Side-chain swaps in a minibinder for retinol binding protein 7

The target is retinol binding protein 7, a member of the intracellular lipid-binding protein family. Its site consists mainly of strands and their adjoining loops, and the binder is a 90-residue miniprotein. All structures and binding effects here are computed predictions, not experimental findings.

Target sequence: MAKLMKPQKVIQQNGDVFTIRTISSLRNYAIEFTVGKEFDEETKGVDNQKLKSLVTWDNGRLVCVQIGEKKNRGWVHWLEGDDLHLELTCEDQICKQVFKKVQETS

Starting binder: NKKIIYEVSTELKEIVKSLIENLKKKLDKLSEEDVKEFYELIEKAENSDEDEAKDILDYALYKLVYGGGEGNDKKGVKELIEILEEFLEN

Binder residues are identified by position, while names such as V98 always belong to the target. The binder's strand and the loop after it pair with two target segments, P7 to Q13 and V98 to T105. Its third helix lies against L26, R27, V46, L88 and C95, and its first helix meets D92 to I94. Each variant is compared with the template, the best design so far.

The variant with S to A at position 9 is predicted to preserve affinity. This loop residue gives up a side-chain hydrogen bond to V98 but keeps its backbone pairing and rests against V98, F99 and K100. The hydroxyl appears dispensable, and the template stays.

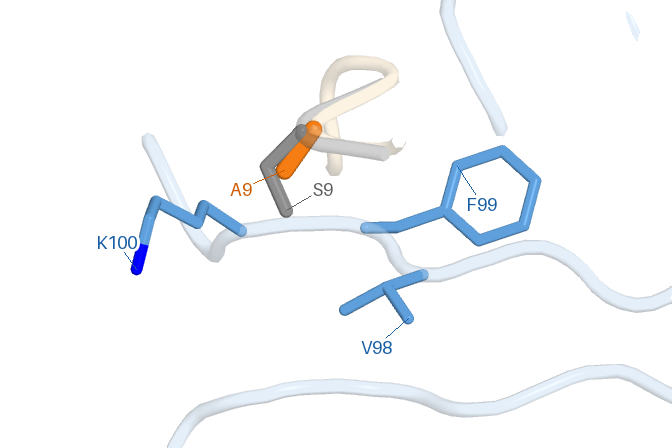
S to A at position 9 beside V98, F99 and K100, with the old side chain gray, the new one orange and target residues blue. In every panel, a dashed line is a polar contact in that particular model; the text counts only contacts that most of the models share.

Our model estimates that I to V at position 5, D to N at 58 and Y to F at 66 together boost binding. Valine keeps the same strand contacts, and asparagine loses a salt bridge to R27 while still bonding to Q97. Phenylalanine adds L88 to the ring's neighbors, plausibly suiting the nonpolar surface of V46 and C90. No swap can be credited alone, and all three enter the template.

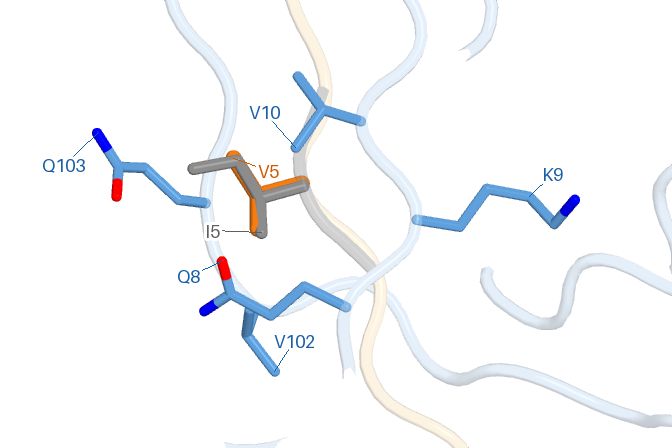
I to V at position 5, with Q8, V10, V102 and Q103.

Here I to F at position 4, K to Y at 25 and Y to T at 59 are examined. Predicted binding is diminished. Phenylalanine loses contact with K101 and E104, and nearby backbone pairing with Q103 and T105 disappears. Position 25 leaves D92 for Q93, and threonine no longer bonds to G45. The frayed strand may contribute.

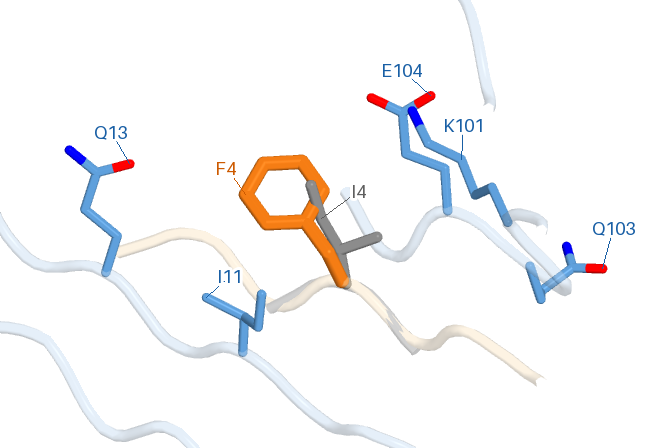
I to F at position 4, with I11, K101 and E104.

Following K to N at position 2, Y to M at 6 and S to E at 9, the binder is expected to bind less tightly. Asparagine cannot keep the salt bridge to E104, methionine loses I11, and glutamate drops the side-chain bond to V98. Pairing with Q103 and T105 again disappears.

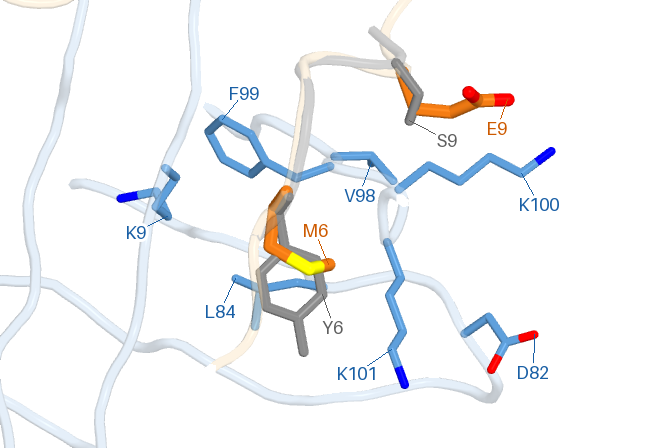
Y to M at position 6 and S to E at 9, with L84, V98, F99 and K100.

The variant with Y to E at position 62 is predicted to enhance affinity. Tyrosine lay against R27, whereas glutamate forms a salt bridge with it and keeps both the L88 contact and the Q97 hydrogen bond. An acid probably suits this spot because of the arginine's positive charge. The swap joins the template.

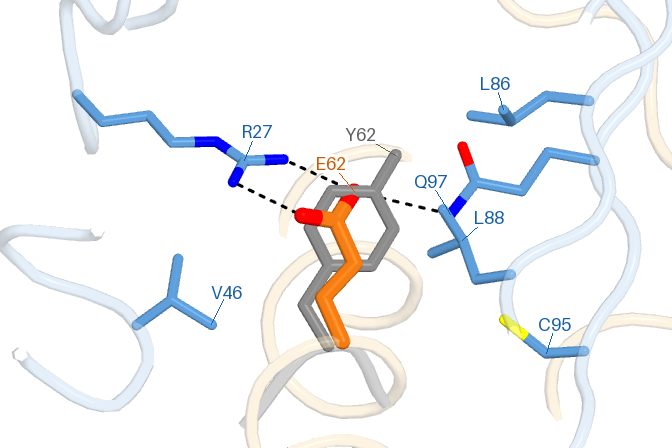
Y to E at position 62, with R27, L88 and Q97.

By our model's estimate, K to I at position 3, V to I at 5 and N to L at 58 leave binding about the same. Position 3 loses V10, position 5 keeps its partners, and leucine touches Q97 as asparagine did. The template is unchanged.

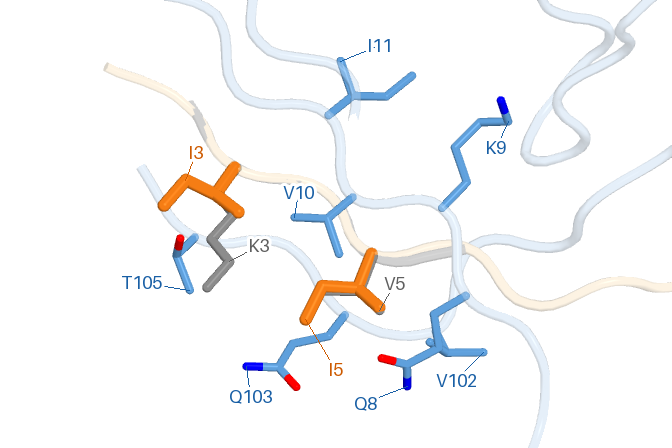
K to I at position 3 and V to I at 5, with V10, V102 and T105.

Here K to I at position 3 is examined alone. Predicted binding is essentially unaffected. Isoleucine loses V10 but retains Q12 and the backbone bond to T105, suggesting that the lysine's charge matters little. The swap is not adopted.

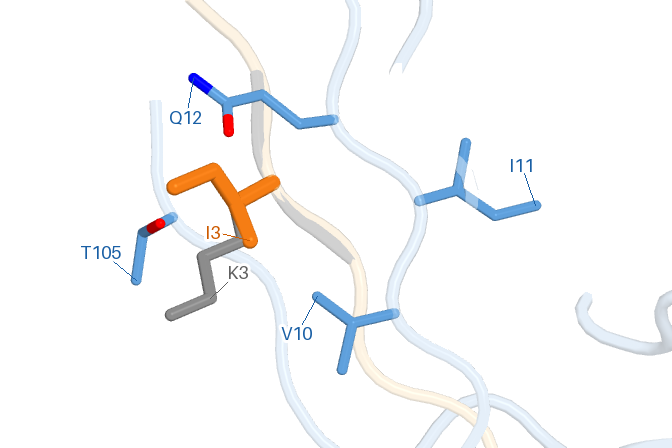
K to I at position 3, with V10, Q12 and T105.

With D to N at position 55, F to D at 66 and G to D at 68, the binder is expected to bind far less tightly. Position 55 keeps its contacts. Aspartate at 66 gains a salt bridge to R73 but loses D47, L88 and C90, and position 68 loses its backbone bond to K70. Charge seems a poor substitute for the ring, though replacing the flexible loop glycine may also hurt.

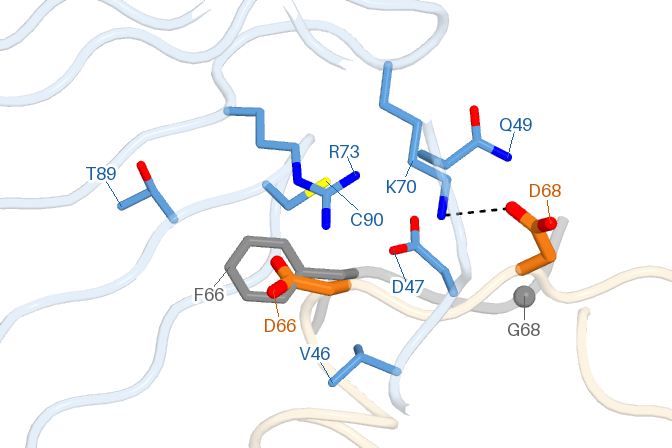
F to D at position 66 and G to D at 68, with V46, K70, R73 and C90.

The variant with K to W at position 3, D to H at 55 and Y to N at 59 is predicted to lower affinity. Tryptophan adds contact with T105, and histidine reaches L26. Asparagine bonds to R27 but abandons G45, while position 62 loses its bond to Q97. These losses along the helix may outweigh the gains.

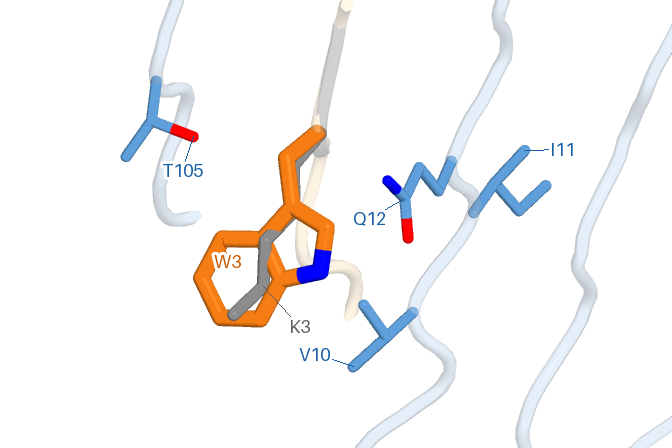
K to W at position 3, with V10, Q12 and T105.

Our model estimates that K to R at position 25, E to G at 62 and G to K at 68 sharply diminish binding. Hydrogen bonds to D92, Q97 and K70 vanish, as does the R27 salt bridge from position 62. Glycine may also destabilize the helix, and lysine brings a like charge near K70.

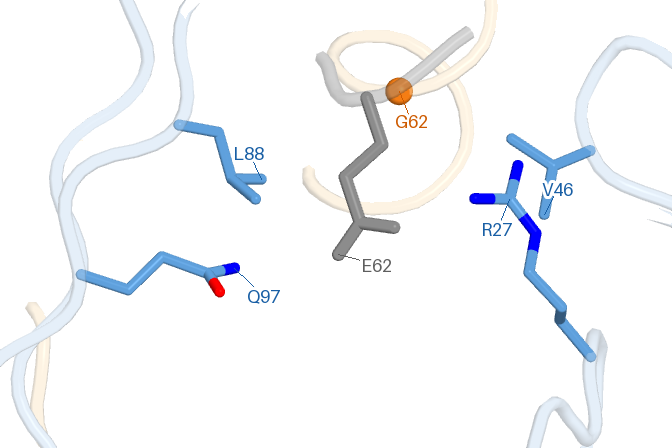
E to G at position 62, with R27, L88 and Q97.

Here V to K at position 5, N to D at 58 and E to Y at 62 are examined. Predicted binding falls. Lysine bonds to Q103 but loses side-chain contact with Q8 and V102. Positions 55 and 58 now form salt bridges to R27 in place of 62, without rescuing the variant. Reversing the favorable swap at 62 likely contributes.

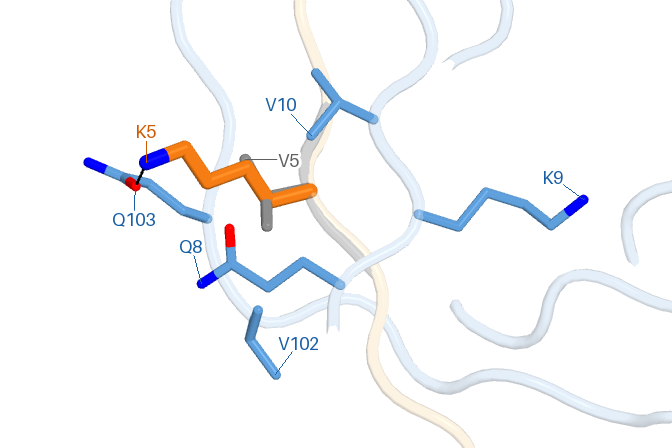
V to K at position 5, with Q8, V10, V102 and Q103.

Following K to S at position 44, I to F at 56 and E to S at 62, the binder should bind about as tightly as the template, according to the model. Position 44 leaves L26, while 56 stays against it. Serine at 62 scarcely reaches the target, but aspartate at 55 takes up a salt bridge with R27, which may partly compensate. The template stays.

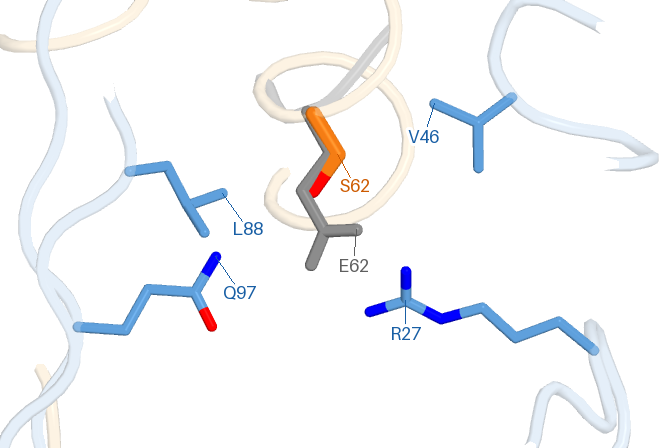
E to S at position 62, with R27, L88 and Q97.

The variant with K to I at position 3, S to A at 9 and L to V at 64 is predicted to enhance affinity and becomes the template. Isoleucine and alanine behave as before, while position 22 gains hydrogen bonds to Q93. Position 64 only grazes Q93 with either side chain. The first two swaps were individually neutral, so valine or the combination may settle the helices, but the contacts do not establish the cause.

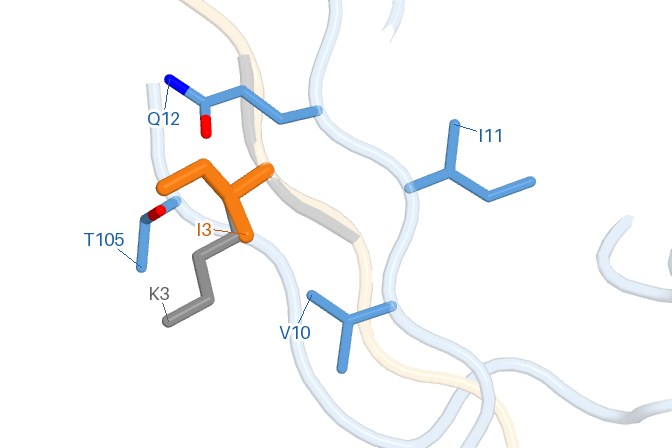
K to I at position 3, with V10, Q12 and T105.

In our model, V to K at position 5, N to T at 58 and N to S at 72 diminish binding. Threonine keeps Q97, and position 72 remains off the interface. Lysine loses Q8 and Q103, and the strand's links to E104 and T105 break, pointing to position 5 as the likely cause.

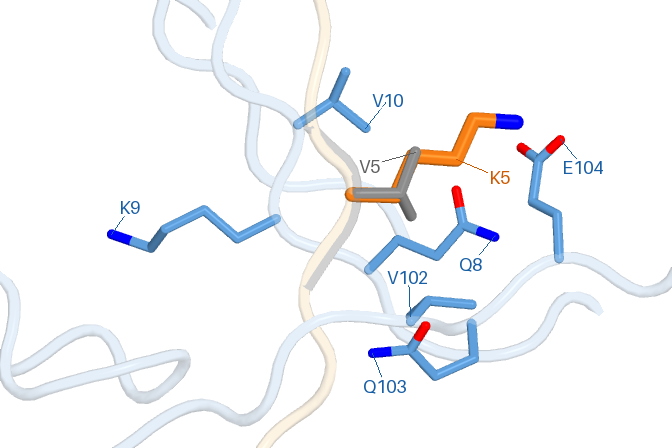
V to K at position 5, with Q8, V102, Q103 and E104.

Here D to W at position 49, Y to S at 59 and K to W at 63 are examined. Predicted binding weakens. Position 49 loses its salt bridge to the target's K3, serine retains only L26 of the tyrosine's partners, and position 63 loses its bond to G45. Shrinking position 59 again accompanies a decline.

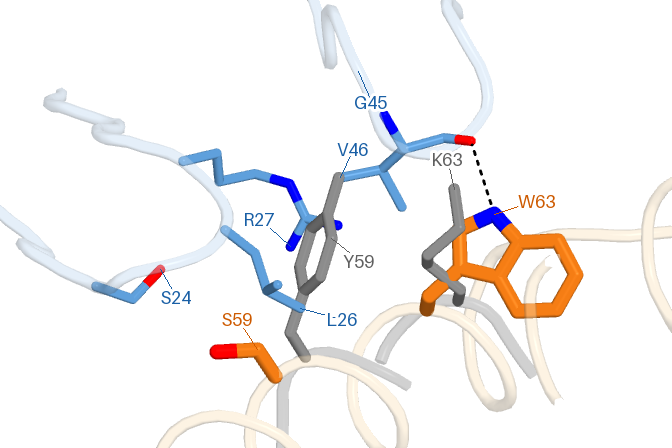
Y to S at position 59 and K to W at 63, with L26, R27, G45 and V46.

After I to L at position 4, Y to L at 6 and K to N at 63, the binder is expected to bind about as tightly as before. Both leucines preserve their predecessors' contacts, so position 6 apparently needs no ring. Asparagine loses hydrogen bonds to G45 and V46 but still touches V46. The template is retained.

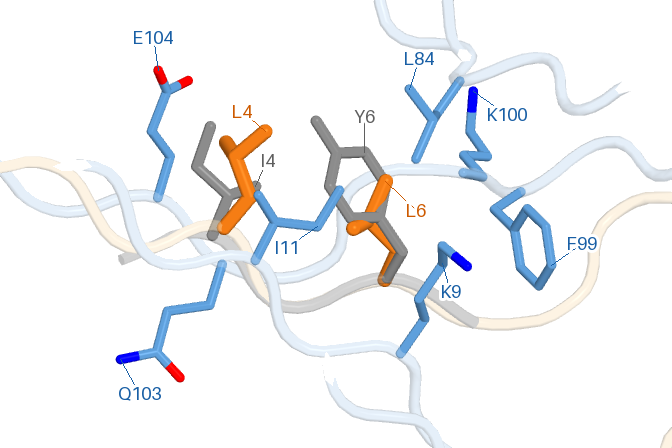
I to L at position 4 and Y to L at 6, with I11, L84, F99 and E104.

The variant with L to P at position 61, K to L at 63 and F to W at 66 is predicted to lower affinity greatly. Proline nearly loses C95 and probably distorts the helix. Leucine leaves G45 and V46 for R27, and tryptophan shifts from D47 and C90 toward Y29 and T43. Their separate effects are unresolved.

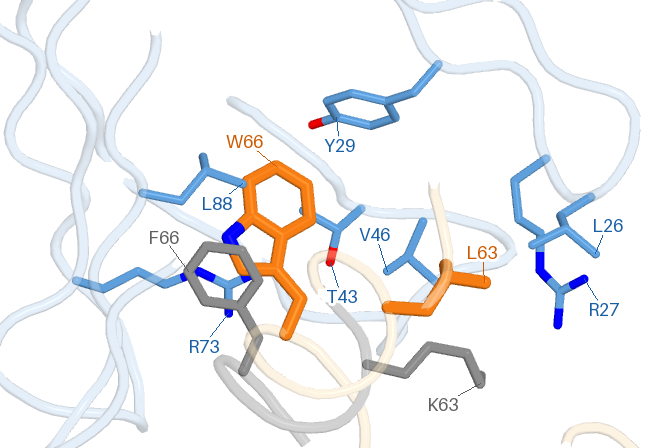
K to L at position 63 and F to W at 66, with R27, Y29, T43 and V46.

The best design has I at position 3, V at 5, A at 9, N at 58, E at 62, V at 64 and F at 66. It is predicted to bind far better than the start, with a confidently modelled interface.

Final binder: NKIIVYEVATELKEIVKSLIENLKKKLDKLSEEDVKEFYELIEKAENSDEDEAKDILNYALEKVVFGGGEGNDKKGVKELIEILEEFLEN

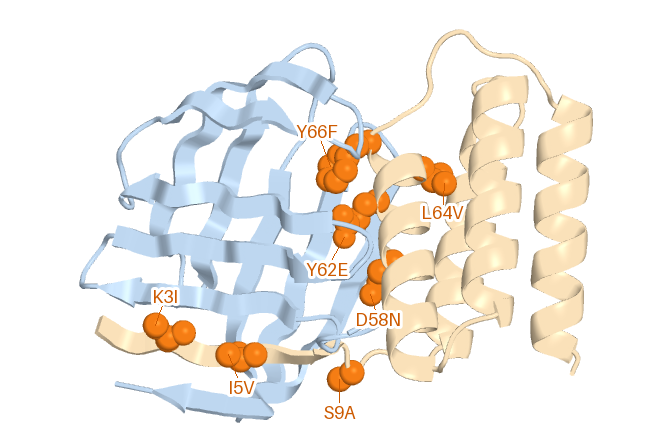
The final complex, with the target pale blue, the binder pale orange and side chains that differ from the start as orange spheres.

The predictions favor a binder strand paired with both target segments, all the way to Q13 and T105. They support isoleucine or leucine at position 4, valine or isoleucine at 5, and tyrosine or leucine at 6 against I11, L84 and F99. Positions 3 and 9 tolerate nonpolar replacements.

On the third helix, they favor tyrosine at 59 spanning L26 to G45, an acid facing R27, best supported at 62, and phenylalanine at 66 against V46, L88 and C90. Glycine at 68 keeps a backbone bond to K70. Although the evidence comes from combined swaps, the predictions argue against lysine at 5, small side chains at 59, aspartate or tryptophan at 66, charged residues at 68, and proline or glycine within this helix.